# A nanobody against a halobacterial output domain

The target is a halobacterial output domain-containing protein from Natronoarchaeum, and the sequence shown may be a single domain of it.

Target: MDGTHSSAARATSADESPSAGPRSYDVPDGESPSRTVVTAVADALDVDPLSLPPLYDAIDPDALDAFLDSIEGSDHRLTFSYAGVSVEFDGASRLWISRA

Starting nanobody, numbered sequentially along the chain: QVQLQESGGGLVQAGGSLRLSCAASGNVSSIIYMGWYRQAPGKERELVASIFSNGGTYYADSVKGRFTISRDNAKNTVYLQMNSLKPEDTAVYYCAATVPQLIDGRPYIDLSQLYWGQGTQVTVSS

Computed backbone of the complex, before any changes:
Amino acid sequence: MDGTHSSAARATSADESPSAGPRSYDVPDGESPSRTVVTAVADALDVDPLSLPPLYDAIDPDALDAFLDSIEGSDHRLTFSYAGVSVEFDGASRLWISRA
Amino acid sequence: QVQLQESGGGLVQAGGSLRLSCAASGNVSSIIYMGWYRQAPGKERELVASIFSNGGTYYADSVKGRFTISRDNAKNTVYLQMNSLKPEDTAVYYCAATVPQLIDGRPYIDLSQLYWGQGTQVTVSS
Repeated sequence: MDGTHSSAARATSADESPSAGPRSYDVPDGESPSRTVVTAVADALDVDPLSLPPLYDAIDPDALDAFLDSIEGSDHRLTFSYAGVSVEFDGASRLWISRA
Repeated sequence: QVQLQESGGGLVQAGGSLRLSCAASGNVSSIIYMGWYRQAPGKERELVASIFSNGGTYYADSVKGRFTISRDNAKNTVYLQMNSLKPEDTAVYYCAATVPQLIDGRPYIDLSQLYWGQGTQVTVSS
């Protein structure tokens, strides 16, 4: 996917090589965390979001959102694997993506 | 370590009811999530209902209004009341749980690694 650009995710690192360390993404106000996962992973892998497997294959999106709501305000971090990467939430509003 | 034991499965006629139980033992005070999953022959395992430590619940659309999940904290047991059963509810039902792991003193929850019970068969005849 040469020439594919993501508008949101590349602002967080000066070294944006796919082999670089974890990339961080913010969940926009009013957007569910599960929706943000798909766009963030597509950006981190530099692919079209439509080319990714459905998030449901890795985790039920509504269950993920309910889970994040249940730990709101706690010191917990939540992780799972999706599309060959590790996704980690630090609270419900910020997530990190790294090679699994 | 957490061990989970399901019970309450069996054969029931369509329109009938069953109540599944999942008893947790081991490090139960750390459990923050318990859920019921099911797997029919030739299909992928699917989430049916969940209960979280804050009391929140989740239900798959296919069971809303017919199934109810509840928890008895004194017995460390989660129940799934299944009413108005249909043949398509036939499956092995599994209980699952998650426990935070401490990494650098911070609790992490890995939803790709759940503790699982052995499963209990539910068969709904037409």

Every structure and outcome here reflects how a structure prediction model sees the interface, and none comes from a lab measurement.

## The CDR loops along the helix and strand

The first mutant combines N54->H, R106->K and P107->I, and comes out far behind the starting design in the prediction. In that template, CDR2's N54 rests on the target's helix at S70. In CDR3, R106 lies against the target's like-charged R77, while P107 touches target D75 and H76 and bonds backbone to backbone with R77. The mutant has no reliable placement, so the loss can't be traced to one substitution.

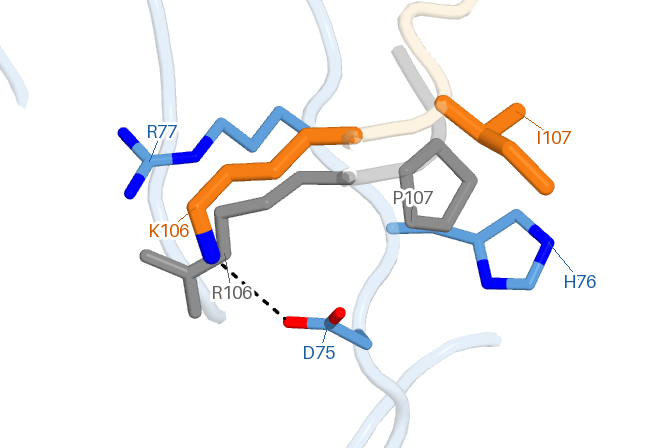
P107->I and R106->K near target D75, H76 and R77, with old side chains in gray, new ones in orange and target residues in blue. Here and below, any dashes link polar atoms that lie close in one sampled model; the text goes by what most predictions agree on, which may be fewer bonds.

With M34->V, F52->Y and I109->S, the prediction comes out ahead, and this mutant becomes the template. Y52 keeps the phenylalanine's contacts with target A66, F67 and S70 and adds a hydrogen bond to the backbone of A63. S109 gives up the isoleucine's packing against target F67 and I71, but hydrogen-bonds to H76 and stays paired with the strand backbone at R77 and T79. V34 makes no lasting contact. The new polar bonds may help, though neither is tested alone.

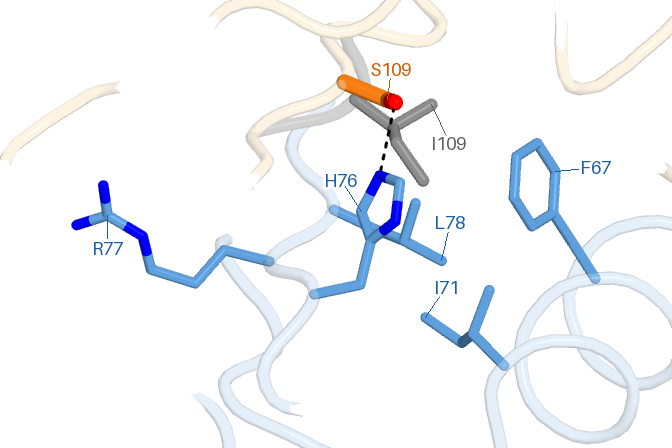
I109->S beside target F67, I71, H76, R77 and L78.

I32->N, Y58->K and P107->M together come out behind. In CDR1, N32 still touches target F67 and now hydrogen-bonds to H76. K58 contacts target A66 instead of D62, and M107 keeps the backbone bond to R77 but leaves D75. The binder's R106 also loses a salt bridge to target D90. Those losses may outweigh the added bonding.

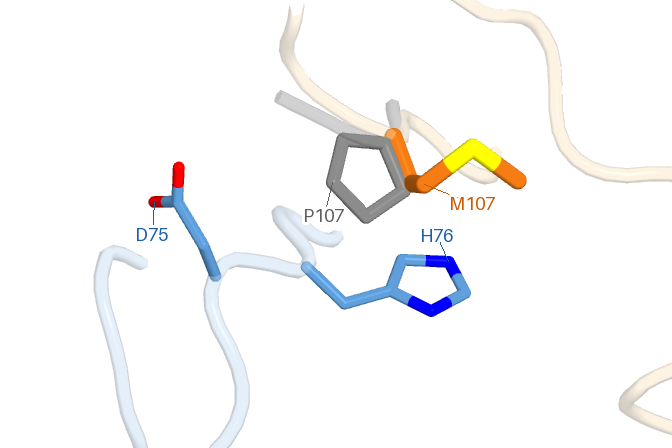
P107->M next to target D75 and H76.

The prediction puts Y33->F, Y52->R and I103->L far behind, with no dependable binding geometry. The template's Y33 and Y52 both lean on target F67, and I103 makes a hydrogen bond to R77 involving backbone. Replacing a ring with a flexible, charged arginine at the helix is the most drastic change, but its share of the loss is unknown.

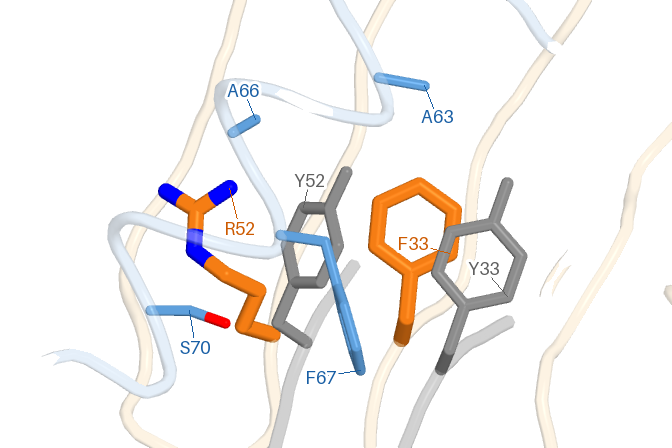
Y52->R and Y33->F with target A63, A66, F67 and S70.

Next come Y33->R, Q101->T, S109->I and L114->K, which come out ahead and are all carried into the new template. The restored I109 nestles among target F67, I71, H76 and L78, and the binder's L111 gains contact with F80. R33 touches F67 as the tyrosine did, while positions 101 and 114 have no consistent target contact before or after. Better filling of the greasy space between helix and strand is a plausible reason, and it suggests the earlier serine may simply have been tolerated.

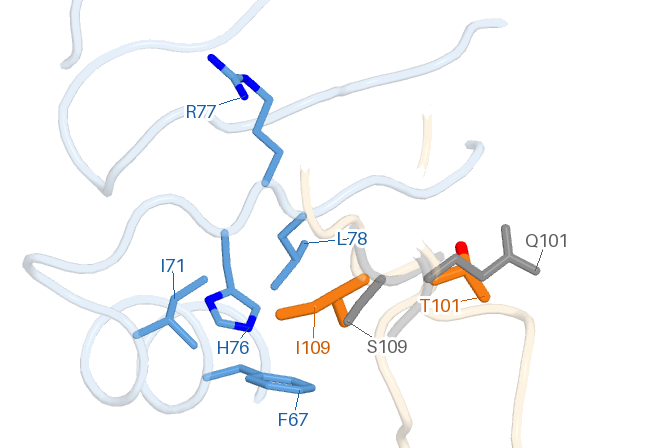
S109->I and Q101->T, shown with target F67, I71, H76, R77 and L78.

## The groove beside the target's F67

A mutant carrying N54->G, Y58->H and I109->V lands far behind in the prediction. The template's N54 touches target S70, and its Y58 hydrogen-bonds to D60 while covering D62, A63 and A66. All the replacements are smaller, so contact may thin out on the helix and in the groove around I109 at once, although the model offers no trustworthy complex to check.

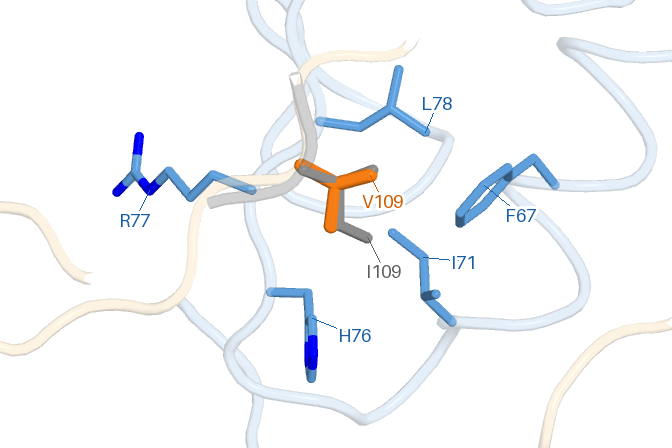
I109->V among target F67, I71, H76, R77 and L78.

R106->Y, I109->E and L111->V also come out far behind, without a settled pose. Tyrosine removes a positive charge from beside target R77, which sounds helpful. But glutamate brings a charge to I109's largely nonpolar site, and valine is shorter than the leucine that reaches target I59, F67, L78 and F80. Disturbing both groove residues is a likely cost.

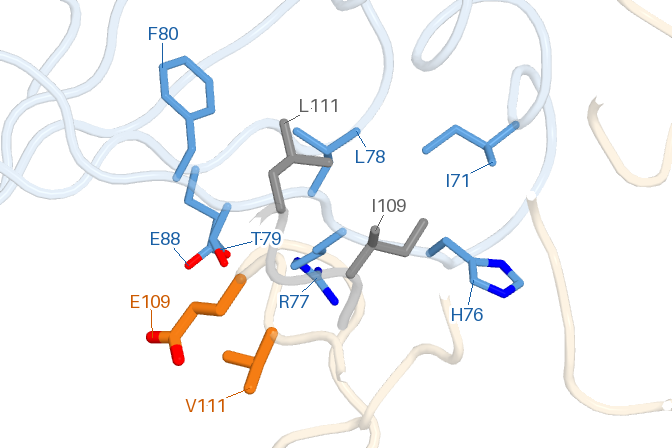
I109->E and L111->V, with the mutant laid onto the template's pose near target I71, H76, R77 to F80 and E88.

Combining R33->K, Y52->P and L111->Y leaves the design far behind, and the model cannot place it with confidence. All the original side chains touch target F67. Proline removes the ring lying on the helix and constrains CDR2, while tyrosine may be too bulky for the leucine's niche.

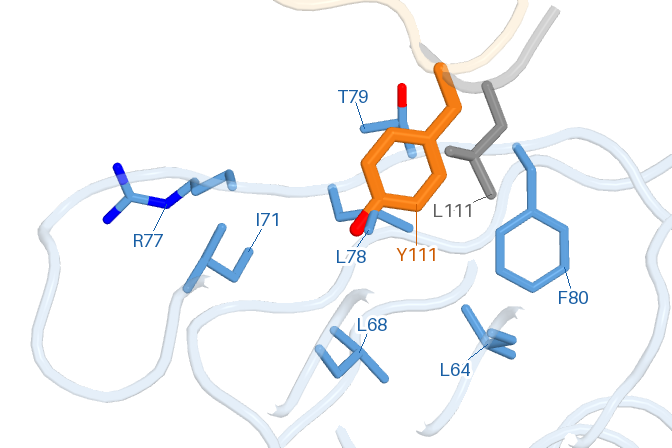
L111->Y, with the mutant overlaid on the template's pose beside target L64, L68, I71 and R77 to F80.

For R33->I, Y52->P, N54->G and S112->N, the prediction again falls far behind. The binder shifts, and although I33 still touches target F67, neither P52 nor G54 holds on to the helix. The binder's T98 also loses F67. N112 gains contact with target F80 and S81, including a hydrogen bond to the S81 backbone, but that apparently cannot make up for the lost helix contacts.

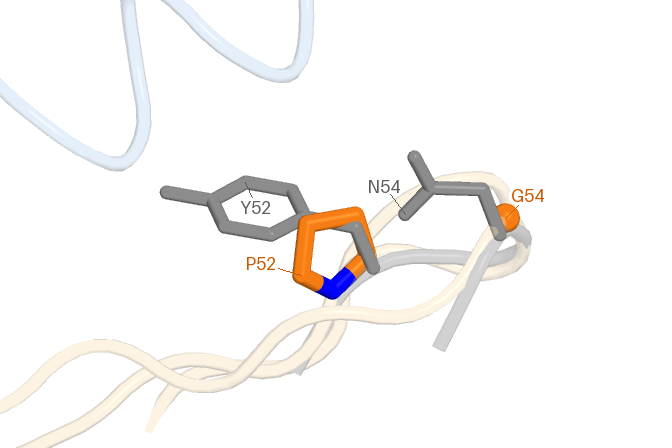
Y52->P and N54->G, with the old binder laid onto the new pose and no target residue near enough to draw.

T98->V, P107->Y and I109->W come out behind the template. The binder adopts a different pose, in which Y107 takes over I109's contacts with target F67, I71, H76 and L78 and its backbone pairing with R77 and T79. W109 moves along to target I59, A63 and L64, still touching F67 and L78, and V98 loses the threonine's contact with F67. CDR3 seems to slide by two residues, filling the groove in a less favored way.

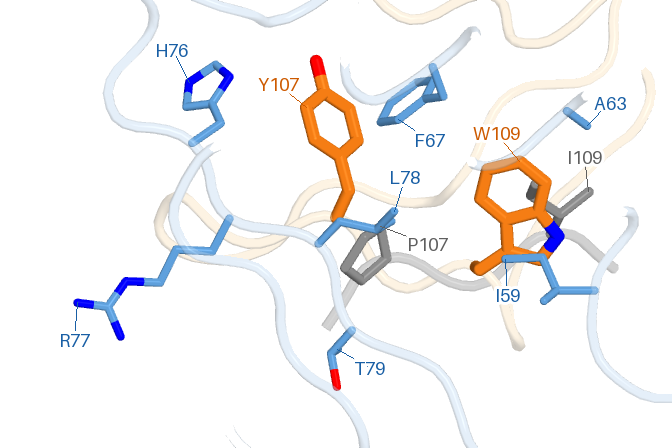
I109->W and P107->Y, with the old binder laid onto the new pose near target I59, A63, F67 and H76 to T79.

The set R33->I, Y52->P, N54->G and V99->T finishes far behind in the prediction. I33 keeps target F67, and this time P52 touches F67 and S70, but it misses A66 and G54 lets go of S70. Position 99 stays clear of the target. Elsewhere, binder T98 loses F67 and I109 loses L78, despite a new salt bridge from R106 to target D75. The first three substitutions have now fared badly with two different partners, which casts suspicion on them as a group.

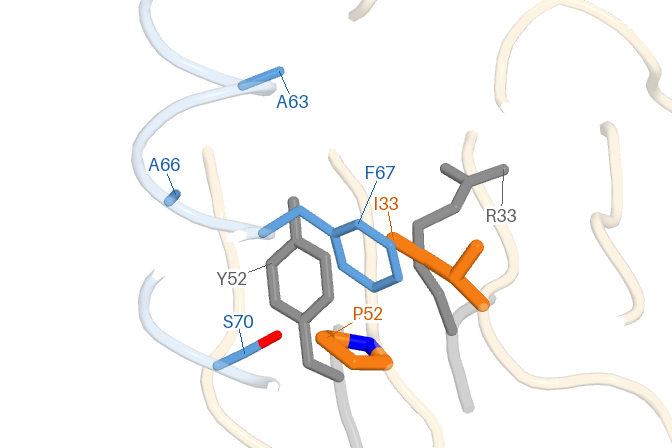
Y52->P and R33->I facing target A63, A66, F67 and S70.

With I32->T, T98->S, Y108->K and L111->H, the mutant comes out far behind and has no convincing docked arrangement. The template's I32, T98 and L111 all touch target F67, and each becomes smaller or more polar. Lysine also puts a positive charge where Y108 lies against target R77 and E88. Weaker nonpolar packing is a reasonable guess at the cause.

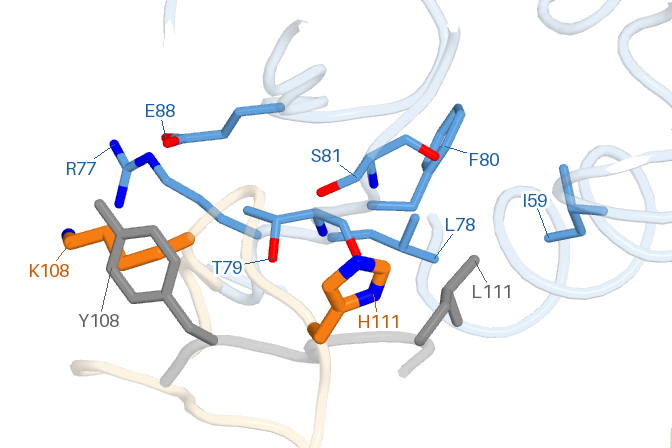
L111->H and Y108->K, with the mutant superposed on the template's pose near target I59, R77 to S81 and E88.

## The strand edge and the helix face

P100->V, D104->G and S112->D move ahead in the prediction, making this mutant the template. V100 touches target H76 as the proline did, and position 104 has no regular contact either way. Where the template's S112 has no steady partner, D112 sits against target F80 and S81 and hydrogen-bonds to S81, including its backbone. Some contacts fade, such as binder Y108's with target E88. The longer hold on the strand may explain the gain, though changes in loop flexibility could contribute too.

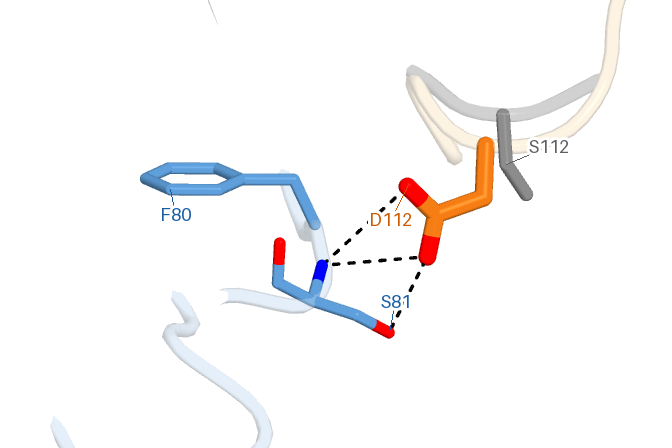
S112->D beside target F80 and S81.

Y52->F, Y108->D and L111->I come out far behind. D108 forms a salt bridge with target R77, but the binder shifts. F52 touches target A63 and F67 while losing A66 and S70, and I111 gains I59 but loses F67. Binder R33 also leaves F67, and Y58 loses its hydrogen bond to target D60. An attractive charge pair apparently does not compensate for a loosened fit on the helix.

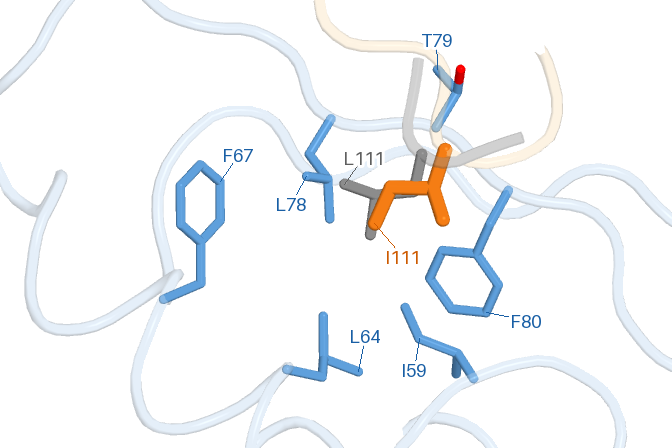
L111->I among target I59, L64, F67, L78, T79 and F80.

The prediction for I32->L, Y52->H, Y58->V and R106->L is far behind as well, with the binder's position left uncertain. In the template, I32 touches target F67 and I71, and the CDR2 tyrosines cover the helix from D62 to S70. Shrinking both tyrosines may cost more than is gained by removing R106's charge from near target R77.

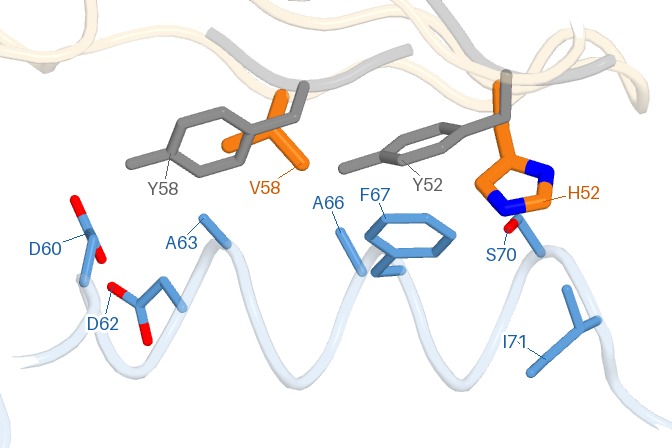
Y52->H and Y58->V, with the mutant laid onto the template's pose along target D60, D62, A63, A66, F67, S70 and I71.

A mutant with Y52->L, Y58->E and I109->L trails far behind, and no credible complex emerges. Both CDR2 rings are gone, and glutamate could be repelled by target D60 and D62, which Y58 contacts. Leucine keeps position 109 hydrophobic but changes its shape, with an effect that can't be separated from the others.

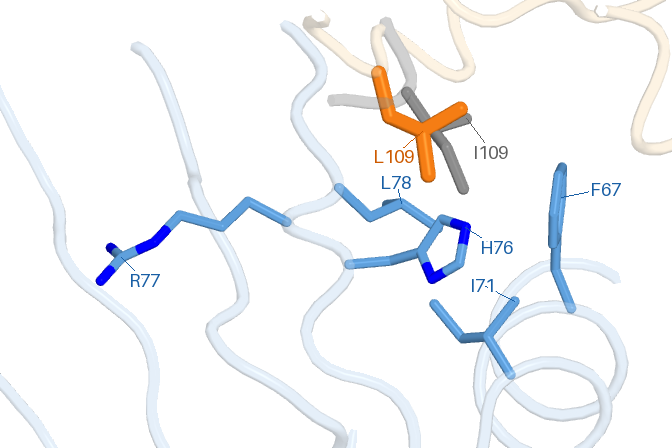
I109->L, with the mutant overlaid on the template's pose beside target F67, I71, H76, R77 and L78.

T98->I, I109->L, D110->R and L111->K put the design far behind in the prediction, again with no well-defined pose. The template's D110 only grazes target T79, but T98, I109 and L111 all meet F67. Lysine seems the poorest match, since it brings a charge to the leucine's site among target F67, L78 and F80.

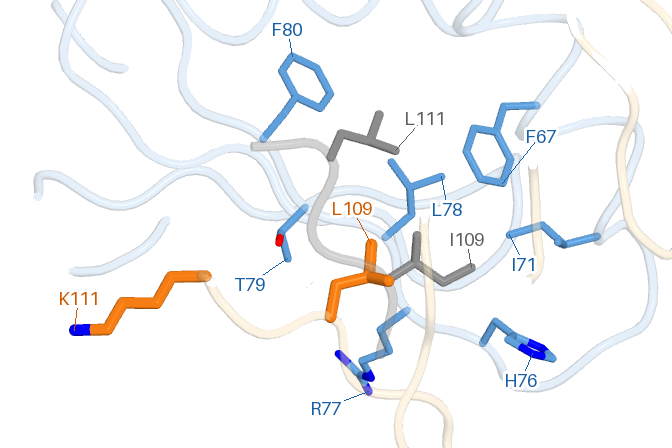
I109->L and L111->K, with the mutant superposed on the template's pose near target F67, I71 and H76 to F80.

Y58->Q, Y108->G and D112->S come out far behind. These remove the ring over the start of the target's helix, the ring against target R77 and the aspartate bonded to S81. The model finds no reliable pose, but earlier templates dock with S112, so the reversion alone is unlikely to explain that.

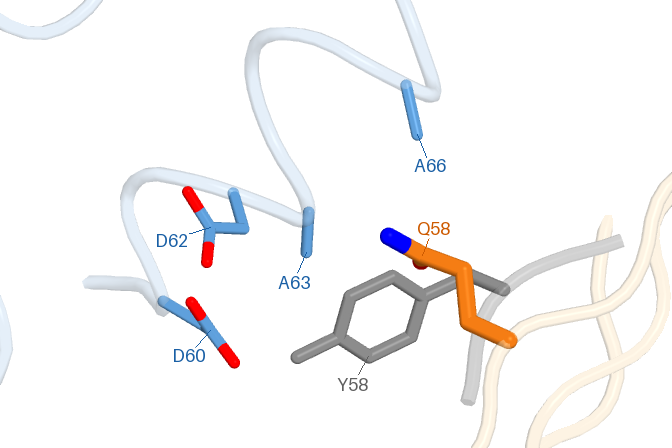
Y58->Q near target D60, D62, A63 and A66.

With R33->L, I109->V, L111->E and D112->F, the mutant comes out behind in the prediction. It docks differently, with L33 touching target D60 instead of F67, and V109 and E111 leaving the groove to rest on T79. F112 takes over much of L111's role, contacting target I59, F67 and L78 and pairing with the T79 backbone. The loop seems to rearrange so that a nonpolar side chain still occupies that site.

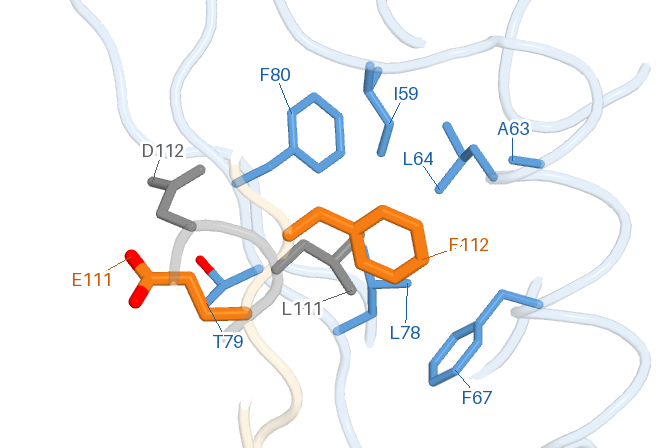
D112->F and L111->E with target I59, A63, L64, F67, L78, T79 and F80.

## The whole interface

The best design overall is the template formed by P100->V, D104->G and S112->D, which also carries Y33->R, M34->V, F52->Y, Q101->T and L114->K. It comes out far ahead of the start in the prediction, with a confidently modelled interface.

Final nanobody: QVQLQESGGGLVQAGGSLRLSCAASGNVSSIIRVGWYRQAPGKERELVASIYSNGGTYYADSVKGRFTISRDNAKNTVYLQMNSLKPEDTAVYYCAATVVTLIGGRPYIDLDQKYWGQGTQVTVSS

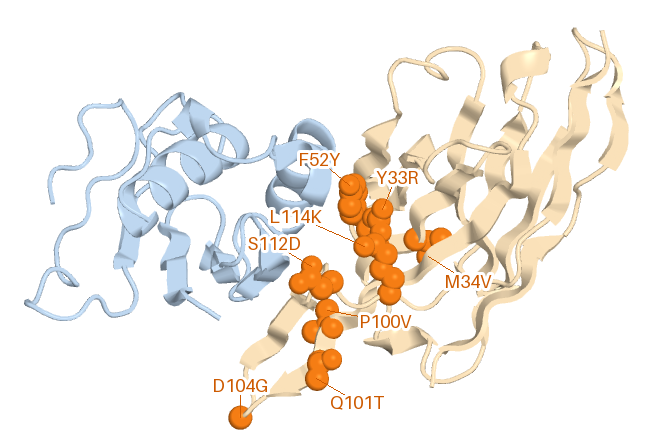
The final complex, with the target in pale blue, the binder in pale orange and side chains that differ from the start as orange spheres.

Every mutant changes several residues, so the lessons for single positions are inferences. The predictions favor a CDR3 that pairs with the target's strand, using the backbones of P107, I109 and L111 to bond to target R77 and T79. They favor medium-sized hydrophobic side chains pointing into the groove: I109 toward target F67, I71, H76 and L78, and L111 toward F67, L78 and F80. Serine is tolerated at 109, but the best design has isoleucine. At the ends of this stretch, binder V100 and P107 touch target H76, and D112 supplies a short hydrogen-bonding side chain for S81. The binder's Y108 lies over target R77.

On the helix, the predictions favor aromatic rings at binder positions 52 and 58, with Y52 across target A66, F67 and S70 and Y58 bonded to D60. A small polar N54 meets target S70, while binder I32, R33 and T98 help surround F67.

The predictions disfavor combinations that strip the CDR2 rings, put charged or bulky residues at 109 or 111, or give up packing around target F67 while gaining a salt bridge at the rim.